The target, a DUF2835 family protein from Piscirickettsia or possibly one domain of it, has the sequence MPTTRFYLNLSYEQVMRYYQGQAEIVYVQDIYGRRVQFPANLLRQLVNRQGVYGLFEIEYSVDGKCIAVKKITP

The starting binder, a nanobody, has the sequence QVQLVESGGGLVQVGGSLRLSCVVSGSIFSTSEIGWYRQAPGKRREMVADIINEDVIVYAGSVKGRFTISRDNAKKTSYLQMNNVKPEDTGVYYCRLIDSGSYWGQGTQVTVSS

Backbone model:
Amino acid sequence: MPTTRFYLNLSYEQVMRYYQGQAEIVYVQDIYGRRVQFPANLLRQLVNRQGVYGLFEIEYSVDGKCIAVKKITP
Amino acid sequence: QVQLVESGGGLVQVGGSLRLSCVVSGSIFSTSEIGWYRQAPGKRREMVADIINEDVIVYAGSVKGRFTISRDNAKKTSYLQMNNVKPEDTGVYYCRLIDSGSYWGQGTQVTVSS
């Protein structure tokens, strides 16, 4: 399964504003400089009181759909 | 103080393209969140696209793959490239700057005709 990694640096307020609004798609630049996307509702699963910060890994199916996302703990 | 001026709106045929611009003054801009919203007659103002920070951009599902938001920090300008426009894209388009406060432009009308 293809995977890639990207950093997120979002405050709690930023996540809640766009998760609750009309945002459906999040675009990020991965560690290789490529643009990747994932459903915005995943931010709710990742958010804590500080927001969403750190390095994350996303797994895609062969047809490019997001399968899973997780935070990478050092 | 902080002023946002949208331009580039007008009449566009279904399937056509327009590029909107938002010039910001009175702000540093480069550290601010900048986004585009739209309001159709009788509807609430809705988010279209937003550059949350330099690594993260969000889009509404209704414009996925058709619109692209960008910014030029040297010109303190945000752009919204609208491609393959549809009748439901008709409305007044506003830019919004968020830093310590929230600021709106006056809006620019986009009308999609068949």

The site combines a helical surface, bearing target residues Q14, R17 and Y18, with an adjoining strand that runs from E24 to Q29. The binder's CDR2 lies along this strand, pairing backbone to backbone through I57 and Y59, while E33 in CDR1 forms a salt bridge with the target's R17. Residues are numbered sequentially along each chain, without an antibody numbering scheme. All complexes here are modeled, and all binding outcomes are predictions drawn from them rather than measurements. Each step alters the parent, meaning the best design up to that point.

The first step is I98S, in CDR3, and its predicted effect on binding is strongly positive. Isoleucine only grazes the target's R17, and serine makes no lasting contact, so the gain is not explained locally. Elsewhere, binder residues Y59, G61 and K64 gain contacts with the target's I25, Q22 and E24 respectively, while I52, N53 and V56 lose theirs with Q14, N9 and L10. Removing the branched side chain may let the binder settle toward the strand. This design becomes the parent.

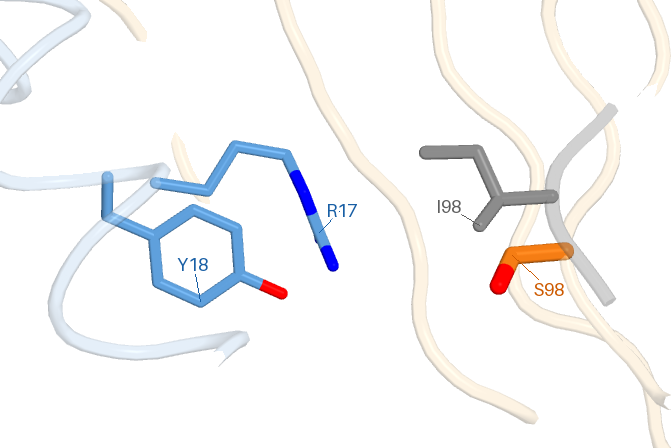
The replacement I98S near target residues R17 and Y18, with the old side chain in gray, the new one in orange and the target in blue. Throughout, dashed lines are the polar contacts of just the one model drawn; only those that persist from model to model count as bonds in the text.

After E33N, modeled binding moves sharply downward. The parent's glutamate hydrogen-bonds to the target's Q14 and pairs with R17, whereas the shorter, uncharged asparagine merely brushes Q14. Both polar links are lost and no others take their place, which probably accounts for the decline. E33 stays.

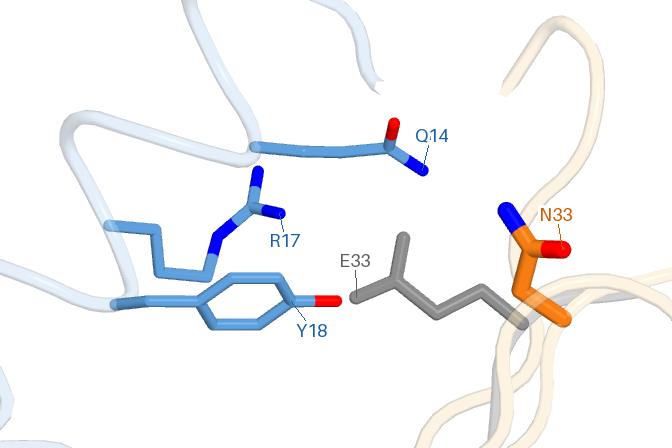
E33N with target residues Q14, R17 and Y18.

The paired CDR2 replacements I57L and Y59F register a rise in predicted affinity. Both positions keep their backbone hydrogen bonds to the target strand. Leucine adds side-chain packing against Y27, and phenylalanine covers I25 and Y27 as tyrosine does, without the hydroxyl. Nonpolar groups plausibly suit this aliphatic and aromatic face, although the credit cannot be divided between them. Both pass into the new parent.

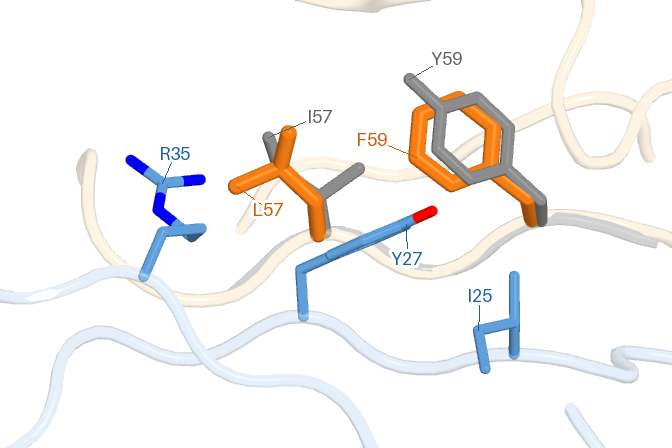
I57L and Y59F with target residues I25, Y27 and R35.

The computed effect of E33T is neutral. Threonine keeps the hydrogen bond to the target's Q14 but cannot form the salt bridge. R17 instead pairs with the binder's D50 and hydrogen-bonds to its Y37. The arginine thus appears to need polar partners, though they need not come from position 33. The parent is unchanged.

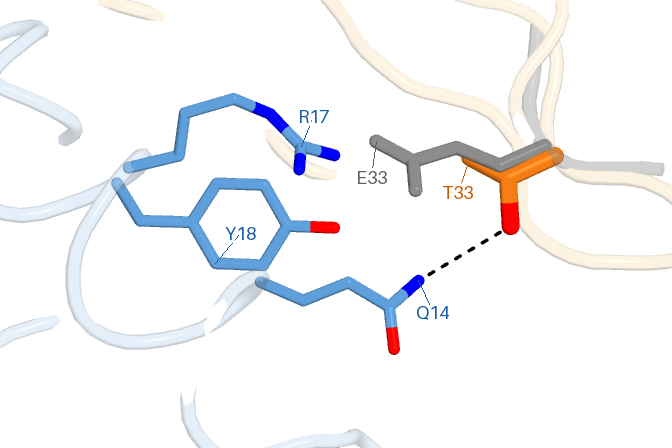
E33T with target residues Q14, R17 and Y18.

With R96E in CDR3, the model moves binding downward. The binder's R96 packs against the target's R17 despite their like charges, so reversing the charge might seem helpful. The glutamate, however, forms no salt bridge or other steady contact. Removing a repulsion does not guarantee an attraction, and the contacts leave the size of the loss unexplained. R96 is retained.

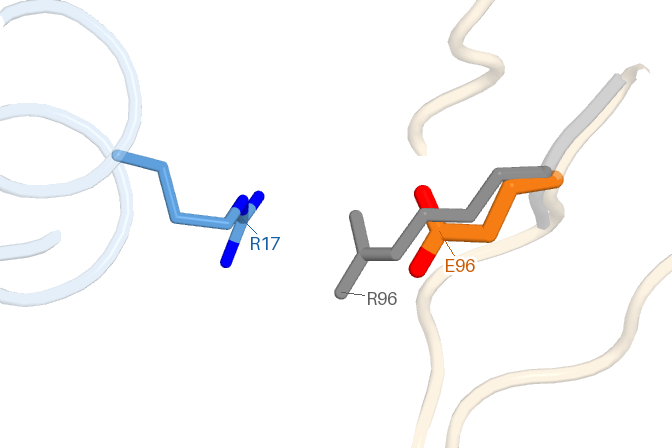
R96E with target residue R17.

Combining E33M with D50I, in CDR2, brings a steep fall in predicted affinity. Methionine still touches the target's Q14 and isoleucine still touches Y18, but the hydrogen bonds to both disappear, along with the salt bridge to R17. The binder's G61 also loses its backbone bond to Q22. Nonpolar contact seems a poor substitute here, particularly with both of the acids that can serve R17 removed at once. The pair is rejected.

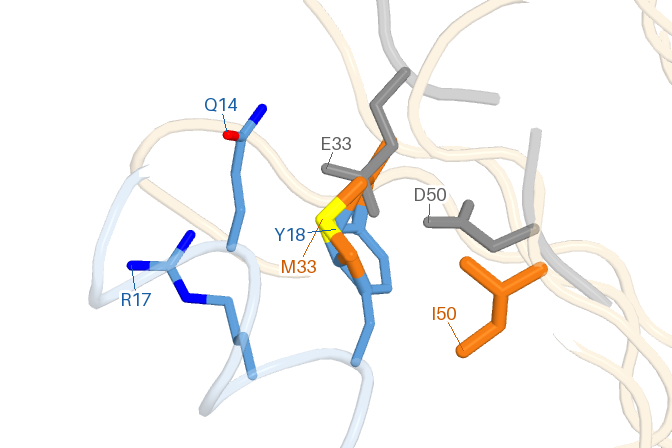
E33M and D50I with target residues Q14, R17 and Y18.

For S98F, the predicted effect is positive. Serine at most skims the target's R17, whereas phenylalanine packs against it, taking over from the binder's R96. An aromatic face is a good partner for the flat, charged end of arginine, which may explain the gain. The binder also adds a hydrogen bond from E33 to Y18, a backbone bond from E54 to R35 and packing of D55 on Q29. F98 joins the parent.

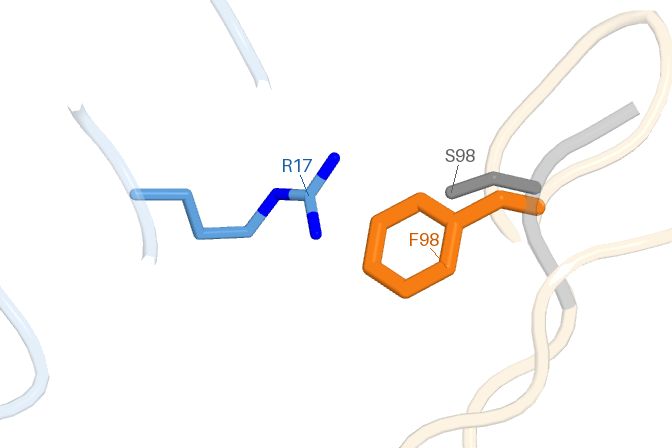
S98F with target residue R17.

Following F59W, modeled binding shifts far downward. The backbone bonds to the target's E24 and I25 survive, but tryptophan rests only on I25, where phenylalanine spans both I25 and Y27. The binder's V58 loses touch with V26, and E33 no longer packs on Q14. The larger ring system may fit poorly over the strand, and F59 is kept.

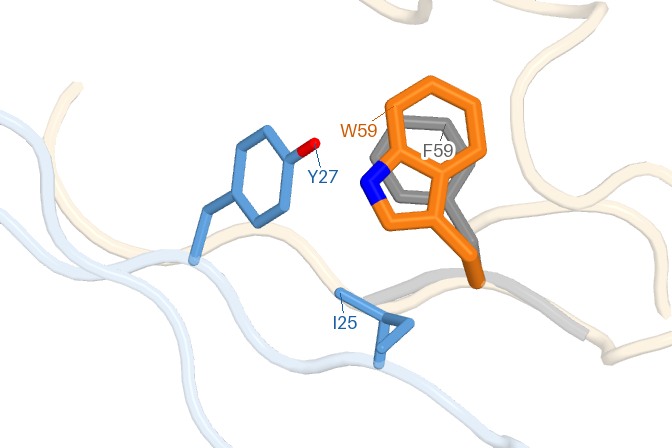
F59W with target residues I25 and Y27.

F59I leaves predicted affinity essentially flat. Isoleucine preserves the backbone pairing and packs on the target's Y27, though not on I25. The same V58 and E33 contacts lapse as with tryptophan, so their loss alone cannot explain that penalty. Position 59 seems to accept a hydrophobic group of moderate size, aromatic or not. The parent stands.

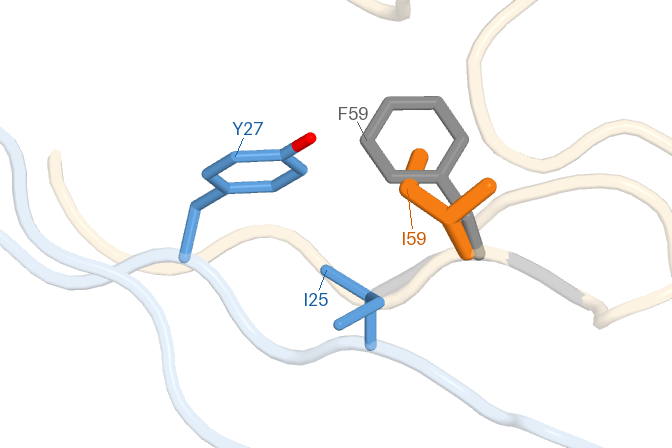
F59I with target residues I25 and Y27.

When D55G in CDR2 is combined with F98G, the computed effect is strongly negative. Glycine at 55 gives up both the backbone bond and the packing with the target's Q29, and glycine at 98 leaves R17 without its aromatic partner. Added backbone flexibility may compound these losses, but the share of each replacement is unknown. Neither is kept.

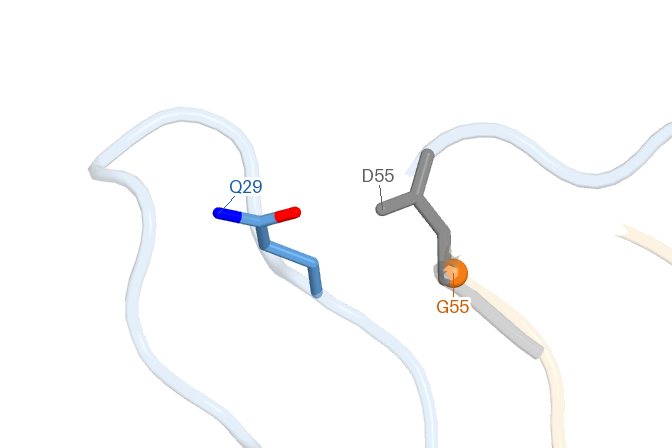
D55G with target residue Q29.

Under F59R, binding in the model drops well below that of the parent. Arginine holds the backbone pairing and even adds a hydrogen bond to the target's Y27, but it no longer covers I25. The binder's K64 also loses its packing on E24 and I25. A positive charge may be ill placed on this hydrophobic patch and so near a lysine. F59 remains.

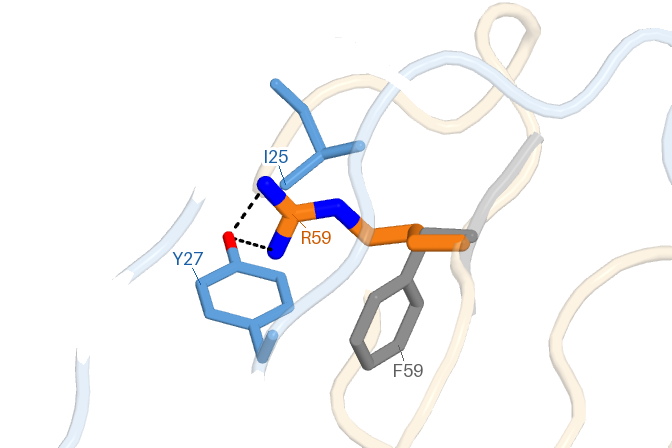
F59R with target residues I25 and Y27.

D55W together with F59W registers a large drop in predicted affinity. W55 keeps the same kinds of contact with the target's Q29 as aspartate, while W59 again covers only part of its patch, this time Y27. The binder's I52 and V56 lose contact with L10 and V28. Since F59W alone is heavily penalized, the result says little about W55. Both are discarded.

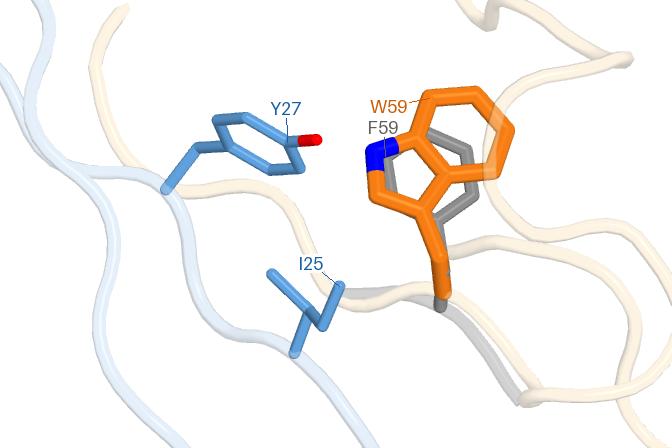
F59W with target residues I25 and Y27.

The predicted effect of V58W, in CDR2, is strongly negative. Valine sits against the target's Y18 and V26, between helix and strand, and tryptophan extends this reach to A23 and L43. At the same time, the binder's E33 loses its hydrogen bond to Y18 and its packing on Q14, and D50 no longer packs on Y18. The extra bulk appears to disturb neighboring contacts worth more than those it adds. V58 stays.

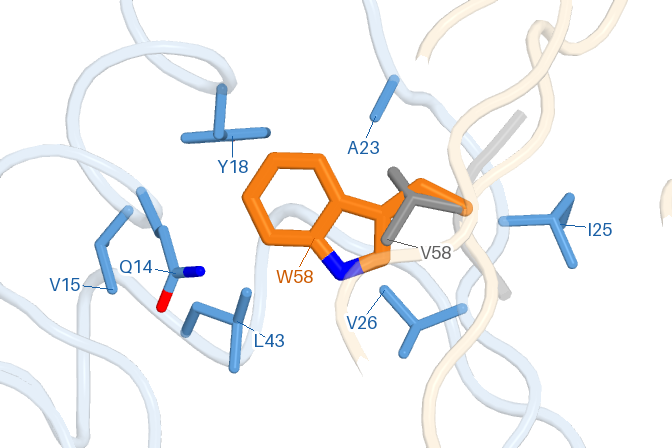
V58W with target residues Q14, V15, Y18, A23, I25, V26 and L43.

After R96K, modeled binding moves neither up nor down. Lysine avoids the close approach to the target's R17 but makes no steady contact of its own. Taken with the glutamate result, this suggests that a basic residue is acceptable here and that the repulsion costs little. The parent keeps R96.

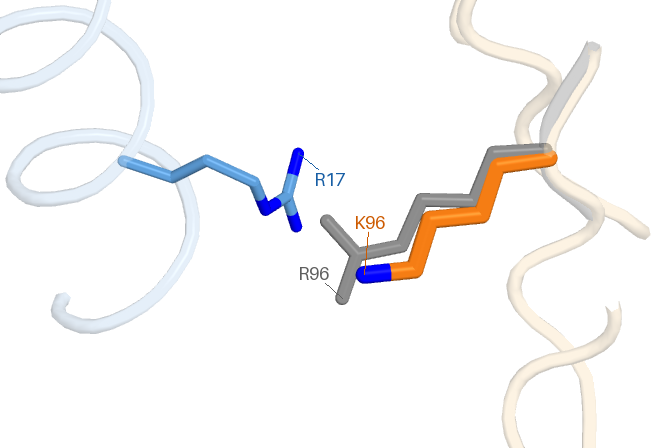
R96K with target residue R17.

F98Q shows a fall in predicted affinity. Glutamine fails to engage the target's R17, and the binder's R96 returns to pack against it. The E33 bond to Y18 and the D55 packing on Q29, both of which arrived with phenylalanine, vanish. This reversal supports the idea that the ring helps seat the wider interface, and F98 is retained.

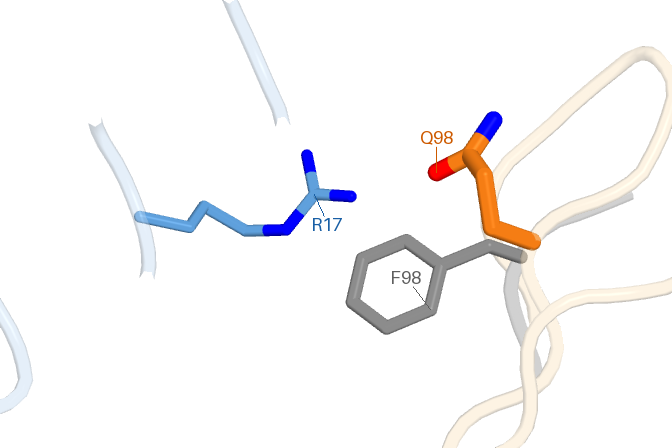
F98Q with target residue R17.

The computed effect of D55S is neutral. Serine keeps the backbone bond to the target's Q29 and trades side-chain packing for a hydrogen bond to the same residue. The negative charge therefore seems dispensable at this end of the strand. The parent is unchanged.

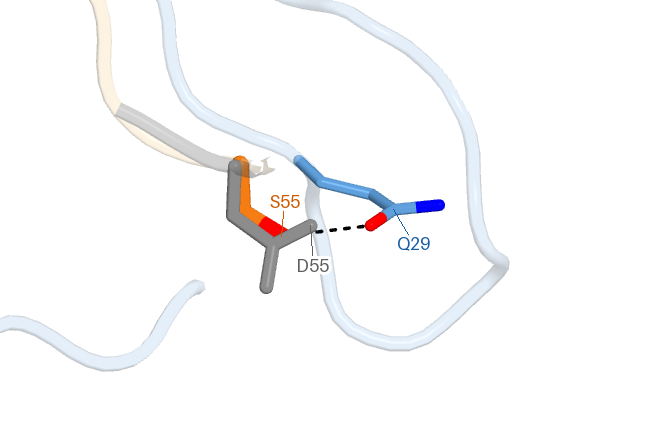
D55S with target residue Q29.

With D55I and F98Y together, predicted binding moves downward. Isoleucine packs on the target's Q29 but loses the backbone bond, while tyrosine still lies against R17. The shortened strand pairing is a plausible cause, though a cost from the added hydroxyl cannot be excluded. Neither replacement is adopted.

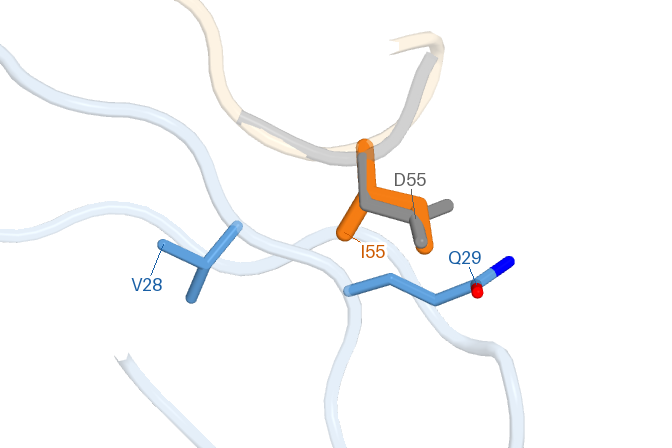
D55I with target residues V28 and Q29.

The best design overall is the one produced by S98F, and it differs from the start by I57L, Y59F and I98F. Its interface is modeled with confidence, and it is predicted to bind far better than the starting nanobody. Its sequence is QVQLVESGGGLVQVGGSLRLSCVVSGSIFSTSEIGWYRQAPGKRREMVADIINEDVLVFAGSVKGRFTISRDNAKKTSYLQMNNVKPEDTGVYYCRLFDSGSYWGQGTQVTVSS

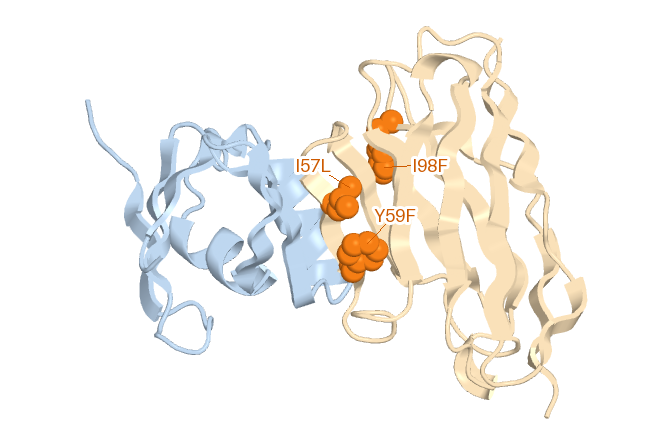
The whole final complex, with the target in pale blue, the binder in pale orange and the side chains that differ from the start as orange spheres.

Against this target, the predictions favor a binder whose CDR2 pairs backbone to backbone with the strand from E24 to Q29, through positions 55, 57 and 59. They favor moderate hydrophobic side chains over that strand: leucine at 57 and phenylalanine or isoleucine at 59 for the target's I25 and Y27, and a compact valine at 58 for Y18 and V26. Aspartate or serine serves at 55. On the helix, they favor polar partners for Q14, R17 and Y18, supplied by the binder's E33 and D50, with threonine tolerated at 33. Phenylalanine at 98 is the preferred cover for R17, and arginine or lysine suits 96.

The predictions disfavor tryptophan at 58 or 59, arginine at 59, asparagine at 33, glutamate at 96 and glutamine at 98. They also weigh against making 33 and 50 both nonpolar, or reducing 55 and 98 both to glycine. An added contact appears to help only when the strand pairing, its hydrophobic cover and the polar links to the helix stay in place.